A tyrosine on a β-strand, with a phenylalanine and an isoleucine on nearby strands, marked the site where a nanobody (VHH) was modelled against a DUF6883 domain-containing protein from Alphaproteobacteria.

Target sequence: MQLFGDKASISEAKLTEYILSTTHRIGANKARVFKSALGIGLAEVAVLRSALLDAARTQTPNFIRQDKFGQHYAIVLKLAYGTKSAFVRSLWVIRTGDDVAKFVSAFVVNDRRAGSEDKNHD

Starting nanobody: DVQLVESGGGLVQPGGSLRLSCAASESISRWTIMAWYRQGPGEQRELVAVIRSTGRTKYADSVKGRFTISRDNAKNMVYLLMSNLRPEDTAVYYCNRLNAIPWGQGTQVTVSS

Predicted starting complex, target first:
């Protein structure tokens, strides 16, 4: 059963201007970790986009919280690129009255369960 | 934490029907997704049915056409109507917001002649 797969959405600008941007005020350190851990920067945006959408299609998301924006979920995927691999925690939201899982953020983690209790991670 | 209480399970013959209920400890009107899972003996918990706040539903292939998930926001209830039950539907059934902790106690469904 696919939960997000036909209703997952990732903004290209979010990937290029935030997640993989080394000049973004908030996201730059996460972008540097993507490059060092996986060799993924702006030139490899298609690799990350494809991996995130594949995870949304194939994995069961894990509930984080319910708030005024909707239900928030995490998916942790193992991403391999070239000779490197790492776990990536991706964050998604389904807004009240909406069917679309909208991509919020992603970052490299040390293991599959890392970051599951970190409430300050964006 | 939100408490979820499952009920309505029991012993039923093949071909029979049951309606499972899931009572929530808070209003479910803002919940965007609710699900039923089941866990057979020695098996991993598996997703059976999903309902979104838009009313859109999805089902595992093994139950499609036999099970119906529904929600009643006024009563803070989620339901699973099971018809044409088979022995392989024997399991403990749980409702959840997709792997949210904690899980409820579940309700046992046993299909046998």
């Amino acid at each position: 059963m696919q939960l997000f797969g036909d209703k997952a959405s990732i903004s290209e600008a979010k990937l290029t201007e935030y997640i993989l941007s080394t000049t973004h005020r908030i996201g730059a350190n996460k972008a540097r970790v993507f490059k060092s851990a996986l060799g993924i920067g702006l030139a490899e945006v298609a690799v990350l986009r494809s991996a995130l959408l594949d995870a949304a299609r194939t994995q069961t998301p894990n509930f984080i919280r319910q708030d005024k924006f909707g239900q928030h979920y995490a998916i942790v995927l193992k991403l391999a690129y070239g000779t490197k691999s790492a776990f990536v925690r991706s964050l998604w939201v389904i807004r009240t009255g909406d069917d679309v899982a909208k991509f919020v953020s992603a970052f490299v983690v040390n293991d599959r369960r890392a970051g599951s209790e970190d409430k300050n991670h964006d | 934490d939100v408490q979820l209480v499952e009920s309505g399970g029991g012993l039923v013959q093949p071909g029979g029907s049951l309606r499972l209920s899931c009572a929530a400890s808070e209003s479910i009107s803002r919940w965007t997704i609710m699900a039923w899972y089941r866990q057979g003996p020695g098996e991993q918990r598996e997703l059976v049915a999903v309902i979104r706040s838009t009313g859109r539903t999805k089902y595992a292939d093994s139950v499609k056409g036999r099970f119906t998930i529904s929600r009643d926001n006024a009563k803070n209830m989620v339901y699973l109507l099971m018809s044409n039950l088979r022995p392989e539907d024997t399991a403990v059934y749980y409702c959840n917001r997709l792997n949210a902790i904690p899980w409820g106690q579940g309700t046992q469904v046993t299909v046998s002649s």

All structures were predicted, and every effect on binding was judged by computation from the modelled interface rather than measured. Numbering runs sequentially along each chain and follows no antibody scheme. Replacements were made in the nanobody, and the residues they touched belong to the target. Each mutant was built on and compared with the baseline, the best design up to that point.

## Mutant 1: T32->P

T32 in CDR1 hydrogen-bonded to target Q71 and the I94 backbone, and lay against Q71, I94, R95 and T96. Proline here was predicted to impair binding. No reliable pose emerged. Proline lacks both a hydroxyl and a backbone NH, and its ring may have distorted a segment that bonded to Q71 through its main chain.

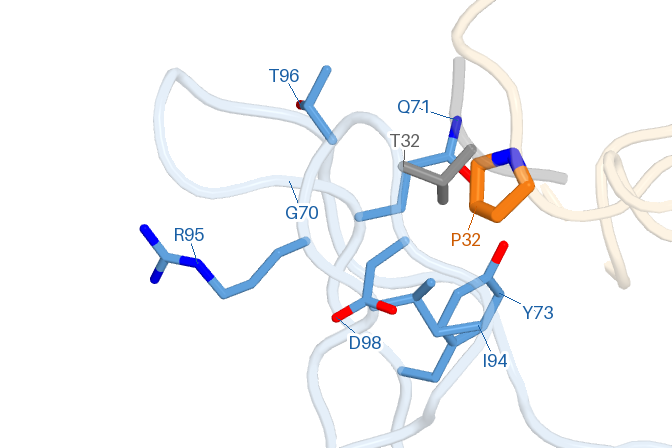
T32->P near target Q71, I94, R95 and T96, with the old side chain gray, the new one orange and target residues blue. Only one of the repeated predictions is pictured each time, with dashes for its possible hydrogen bonds; the text follows the consensus of the predictions, so the two can differ.

## Mutant 2: A100->V

A100 in CDR3 rested on the target's F63 ring. The valine mutant underperformed in silico and could not be placed with confidence. Although valine is more hydrophobic, its two extra methyl groups may have found no room there.

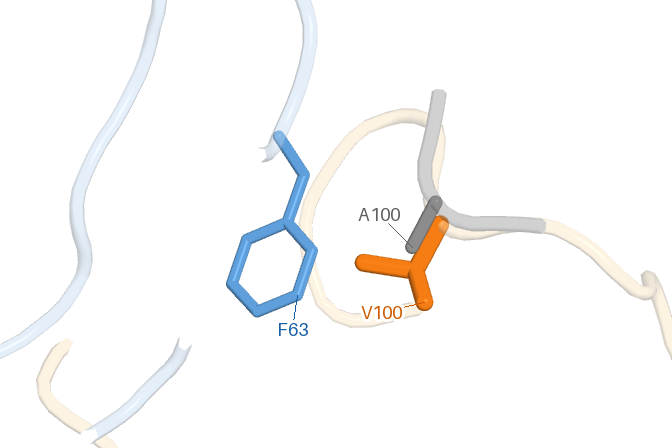
A100->V beside target F63.

## Mutant 3: L98->F

L98 in CDR3 contacted target L3 and Y73 and shared a main-chain hydrogen bond with F63. Binding was predicted to suffer with phenylalanine, and the pose became uncertain. A broad, rigid ring may have crowded the space between L3 and Y73 and strained the backbone pairing.

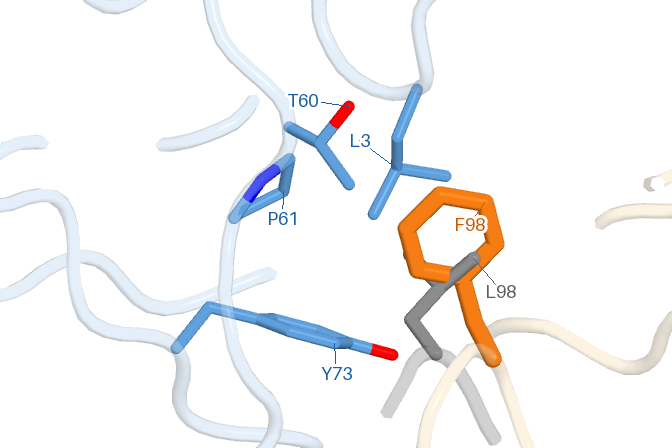
L98->F among target L3, T60, P61 and Y73.

## Mutant 4: R30->T + I33->T + R56->Q + R97->L

In CDR1, the R30 backbone bonded to target Q66 and T96, while I33 touched Y73 and I94 and made a backbone bond to Q71. R56 in CDR2 formed a salt bridge with D6 and lay against K7 and D99. R97 in CDR3 covered F63 and bonded to Y73 through its backbone.

This mutant underperformed by a wide margin in silico, with no dependable pose. Three positive charges and some hydrophobic surface disappeared together, so the loss could not be traced to one replacement.

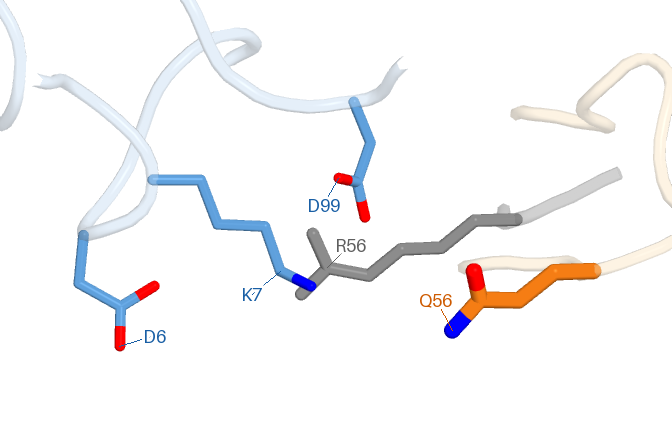
R56->Q near target D6, K7 and D99.

## Mutant 5: R52->T + R56->Q

Both CDR2 arginines formed salt bridges, R52 with target D99 and R56 with D6, and R52 also bonded to the L3 backbone. The pair of replacements was predicted to impair binding. The model settled on no clear arrangement. Shorter, neutral side chains plausibly left D99 less covered and both aspartates without these charge partners.

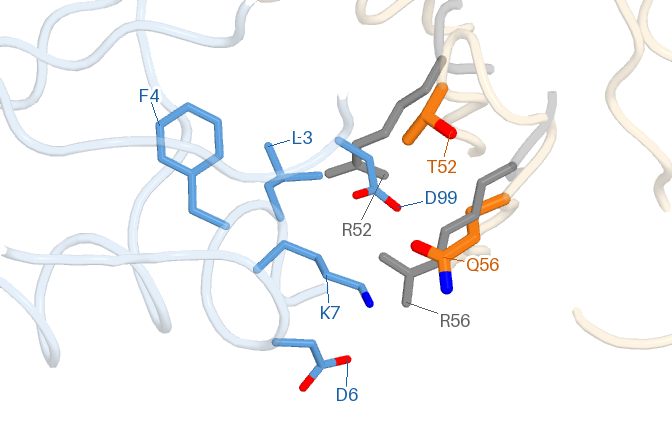
R52->T + R56->Q near target L3, D6, K7 and D99.

## Mutant 6: S53->R

S53 in CDR2 hydrogen-bonded to the backbone of target G97. Arginine underperformed in silico and gave no trustworthy pose. Acidic residues lay close by, but a short hydroxyl probably suited this close approach to the target's main chain better than a long, charged side chain.

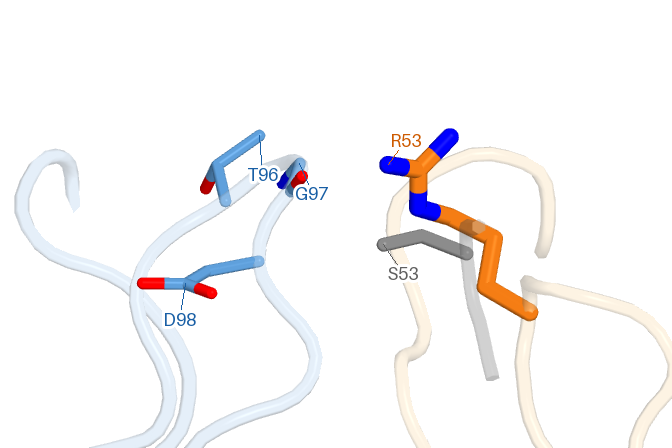
S53->R beside target T96, G97 and D98.

## Mutant 7: I33->L

I33 sat against target Y73 and I94, with its backbone bonded to Q71. Leucine was predicted to improve binding, and it became part of the baseline. The Q71 bond remained, but no new contact explained the gain. Moving the branch point away from the main chain may have eased the fit while keeping the position hydrophobic.

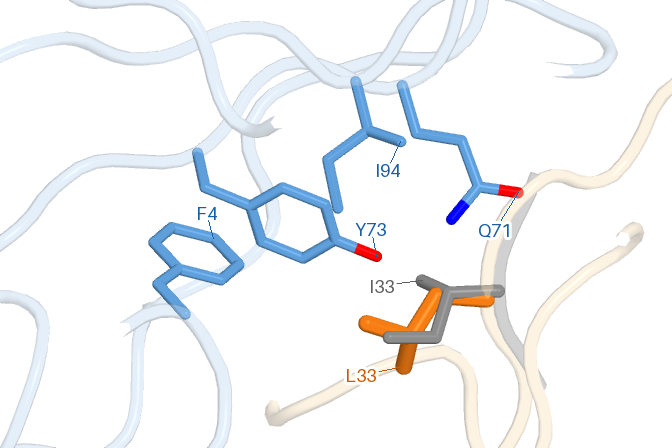
I33->L among target F4, Q71, Y73 and I94.

## Mutant 8: R52->Y

In the new baseline, R52 lay against target D99 and bonded to the backbones of L3 and D99. The tyrosine mutant outperformed it in silico and was carried forward. Y52 kept the L3 bond and the D99 contact and also reached I94, while nanobody R56 no longer rested on D99. A positive charge thus seemed dispensable at position 52, where a ring could span polar and hydrophobic surface.

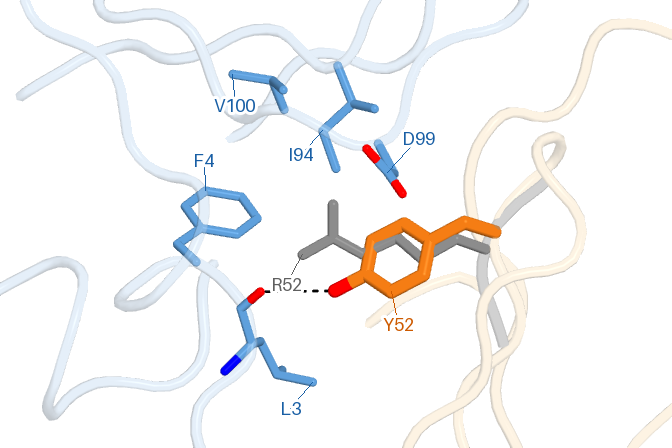
R52->Y near target L3, F4, I94 and D99.

## Mutant 9: Y52->T + T54->S + Y59->L + R97->K

In CDR2, Y52 touched target L3, I94 and D99, T54 contacted D98 and bonded to D99, and Y59 only grazed M1. R97 lay on F63, with its backbone bonded to Y73. Together the replacements were predicted to impair binding severely. No convincing complex was obtained. Lysine preserved the charge at 97 but not the flat guanidinium group, and position 52 lost its ring; either change could have contributed.

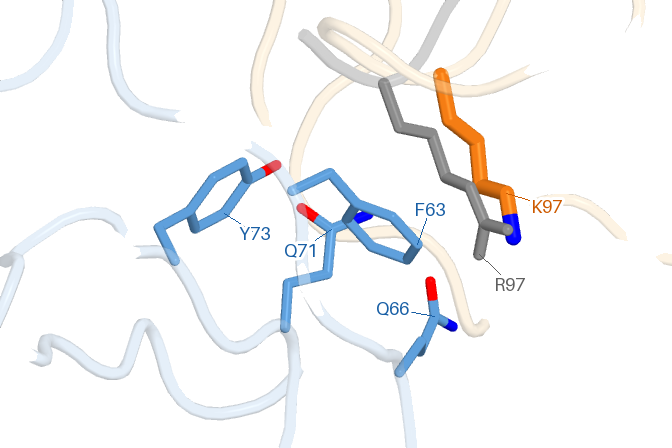
R97->K near target F63, Q66, Q71 and Y73.

## Mutant 10: R97->F

This mutant changed only R97, the partner of target F63 and Y73. It underperformed badly in silico, and its placement was unreliable. An aromatic ring was evidently not enough beside F63. Arginine may have fitted because it could both lie on that ring and offer polar groups to the nearby Q66 and Q71.

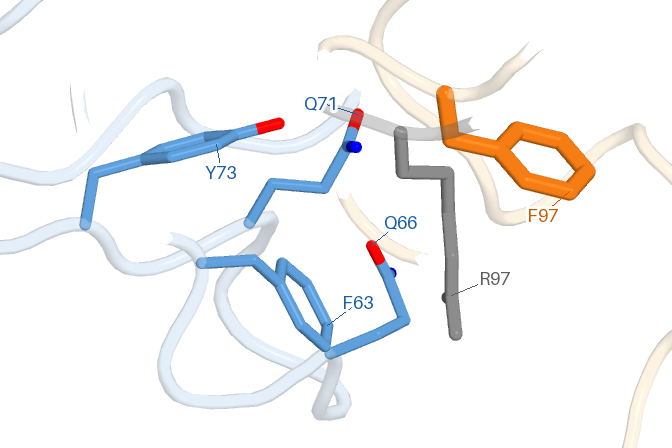
R97->F near target F63, Q66, Q71 and Y73.

## Mutant 11: Y52->H + L98->Q

Y52 bonded to the target's L3 backbone and touched I94 and D99. L98 contacted L3, P61 and Y73 and paired with the F63 backbone. The double mutant was predicted to improve binding and became the baseline.

H52 retained only the D99 contact. Q98 kept the F63 bond and lay against L3, T60 and P61. Elsewhere, nanobody L33 reached L3, L47 reached Q2 and R56 returned to D99, while R56 and K58 lost their salt bridges to D6. A slender, polar glutamine may have suited the edge of the site near T60, although neither replacement was tested alone.

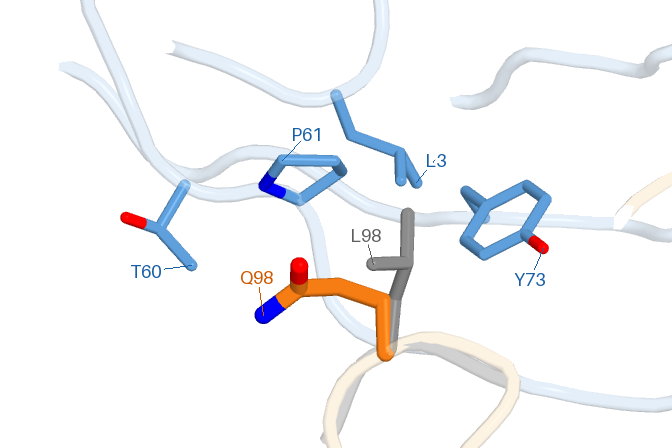
L98->Q among target L3, T60, P61 and Y73.

## Mutant 12: T32->V + R56->Y + Y59->I + R97->V

T32 bonded to target Q71 and the I94 backbone, R56 now formed a salt bridge with D99, and Y59 brushed M1. R97 contacted F63 and Q71 and bonded to Q66 and Y73. Predicted binding was greatly impaired, and no pose could be trusted. The mutant gave up a hydroxyl, a salt bridge and the arginine at 97 at once, and their separate costs remained unresolved.

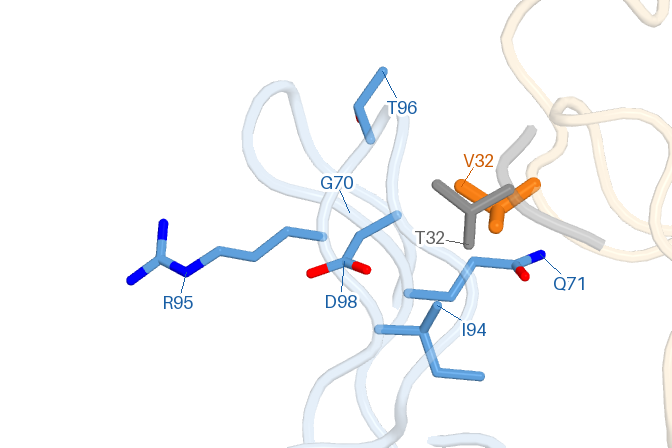
T32->V near target Q71, I94, R95 and T96.

## Mutant 13: R97->S

R97 spanned target F63, Q66 and Q71, with its backbone bonded to Y73. Serine heavily underperformed in silico, leaving the binding mode undefined. It was presumably too short to cover F63 or reach the glutamines. Taken with the phenylalanine result, this suggested that the position needed both reach and polarity.

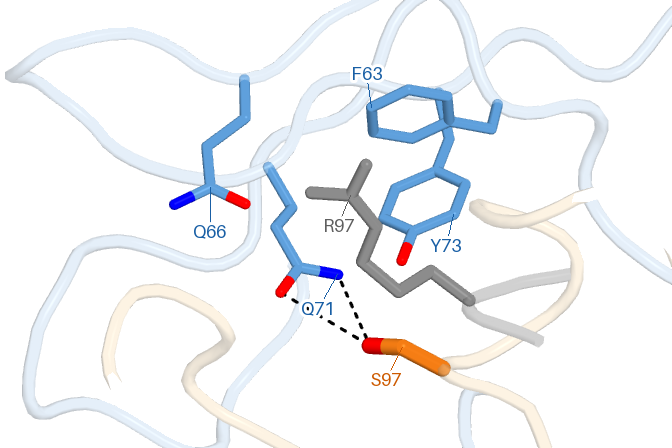
R97->S near target F63, Q66, Q71 and Y73.

## Mutant 14: L33->Q

L33 now lay against target L3 and I94 and held its backbone bond to Q71. Glutamine was predicted to impair binding. Q33 preserved the L3 contact and the Q71 bond but lost I94, while nanobody T32 regained a contact with T96. An amide was probably a poorer match than leucine for these two aliphatic neighbours.

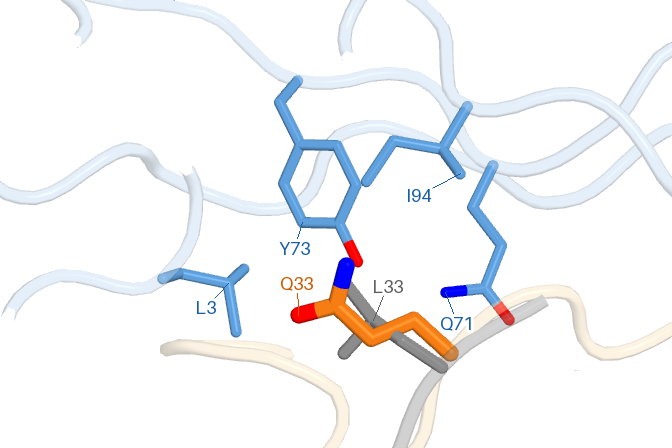
L33->Q among target L3, Q71, Y73 and I94.

## Mutant 15: T32->A + M34->I + H52->Y + K58->E

T32 bonded to target Q71 and the I94 backbone and touched R95, whereas its CDR1 neighbour M34 had no consistent target contact. In CDR2, H52 rested on D99, and K58 lay on M1 and bonded to the Q2 backbone. The combination outperformed the baseline in silico, and all four replacements were kept.

A32 preserved the backbone bond to Q71 and fitted against Q71 and I94. I34 stayed off the interface, Y52 lay on D99, and E58 only skimmed M1, L3 and K7. Nanobody R30 bonded to T96, and S53 and T54 engaged G97, although T54 let go of D99. The smaller residue at 32 may have let the loops settle against T96 and G97, but no single replacement could be credited.

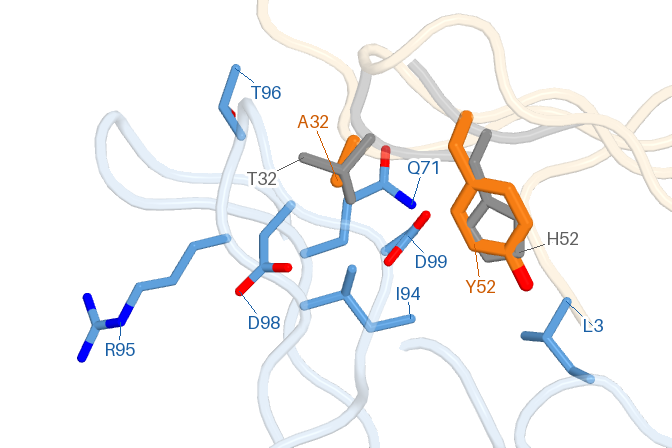
T32->A + H52->Y near target L3, Q71, I94 and D99.

## Mutant 16: L33->S + Y52->G

L33 touched target L3 and made its backbone bond to Q71, and Y52 covered D99. This pair was predicted to impair binding sharply. The model found no secure pose, plausibly because shrinking both side chains removed much of the surface that met L3 and D99.

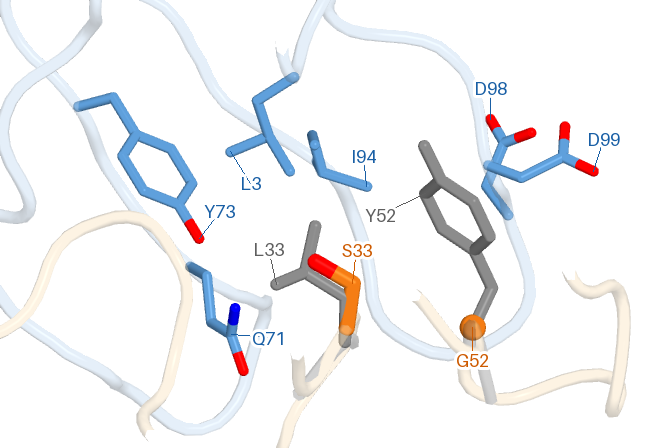
L33->S + Y52->G, overlaid on the baseline pose, near target L3, Q71, I94 and D99.

## Mutant 17: Y52->Q

Y52, resting on target D99, was replaced alone. The glutamine mutant underperformed markedly in silico and lacked a credible pose. Hydrogen-bonding capacity was apparently insufficient here. The favored residues, tyrosine and (in combination) histidine, shared a flat ring that may have covered D99 better.

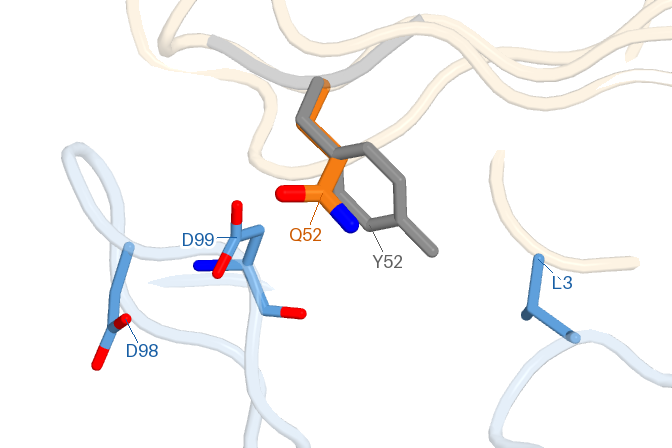
Y52->Q, overlaid on the baseline pose, near target L3, D98 and D99.

## Mutant 18: L33->M + R97->Y

L33 contacted target L3 and R97 contacted F63 and Q71, with backbone bonds to Q71 and Y73, respectively. A large impairment of binding was predicted. Both backbone bonds survived, and M33 touched L3 and Q71, but Y97 reached F63 without Q71. Nanobody R30 lost its bond to Q66, Q98 left P61 and N99 no longer lay against N62, despite new contacts for Y52 and T54. Loosening of CDR3 was a plausible cause, consistent with earlier changes at 97, although methionine may have contributed.

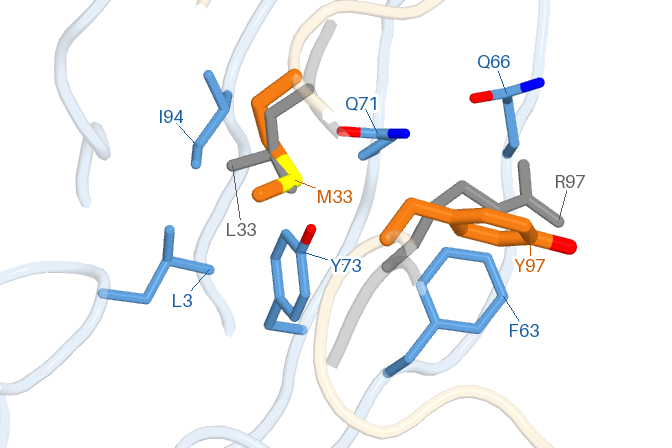
L33->M + R97->Y near target L3, F63, Q71 and Y73.

## Final design and site preferences

Mutant 15 was the best design overall. It carried T32->A + I33->L + M34->I + R52->Y + K58->E + L98->Q, had a confidently modelled interface, and far outperformed the starting nanobody in silico.

Final nanobody: DVQLVESGGGLVQPGGSLRLSCAASESISRWALIAWYRQGPGEQRELVAVIYSTGRTEYADSVKGRFTISRDNAKNMVYLLMSNLRPEDTAVYYCNRQNAIPWGQGTQVTVSS

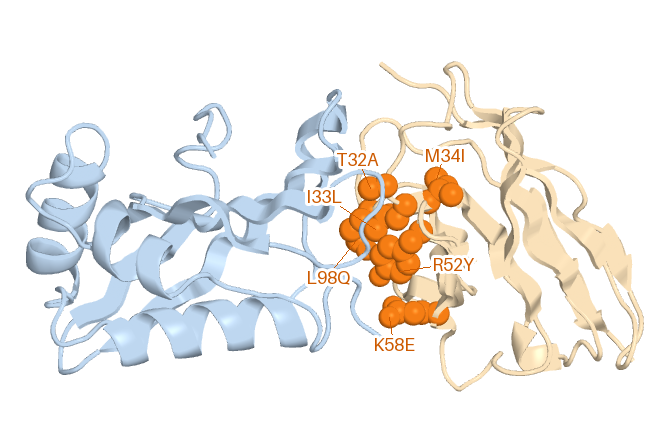
The final complex, with the target pale blue, the nanobody pale orange and side chains that differ from the start shown as orange spheres.

The predictions favored a binder that kept its main-chain bonds, from nanobody positions 30, 32, 33, 97 and 98 to target Q66, T96, Q71, Y73 and F63. In CDR3, they favored arginine at 97 across F63 and Q71; every mutant that replaced it fared far worse. Alanine suited 100, and glutamine at 98 was favored as part of a pair. In CDR1, leucine was preferred at 33 near target L3, and alanine at 32 belonged to the best combination. In CDR2, the predictions favored an aromatic ring at 52 against target D99 and serine at 53 against the G97 backbone. R56 supplied a salt bridge to D99, though it was never changed alone.

The models disfavored proline at 32, polar residues at 33, small residues or glutamine at 52, and added bulk at 53, 98 or 100.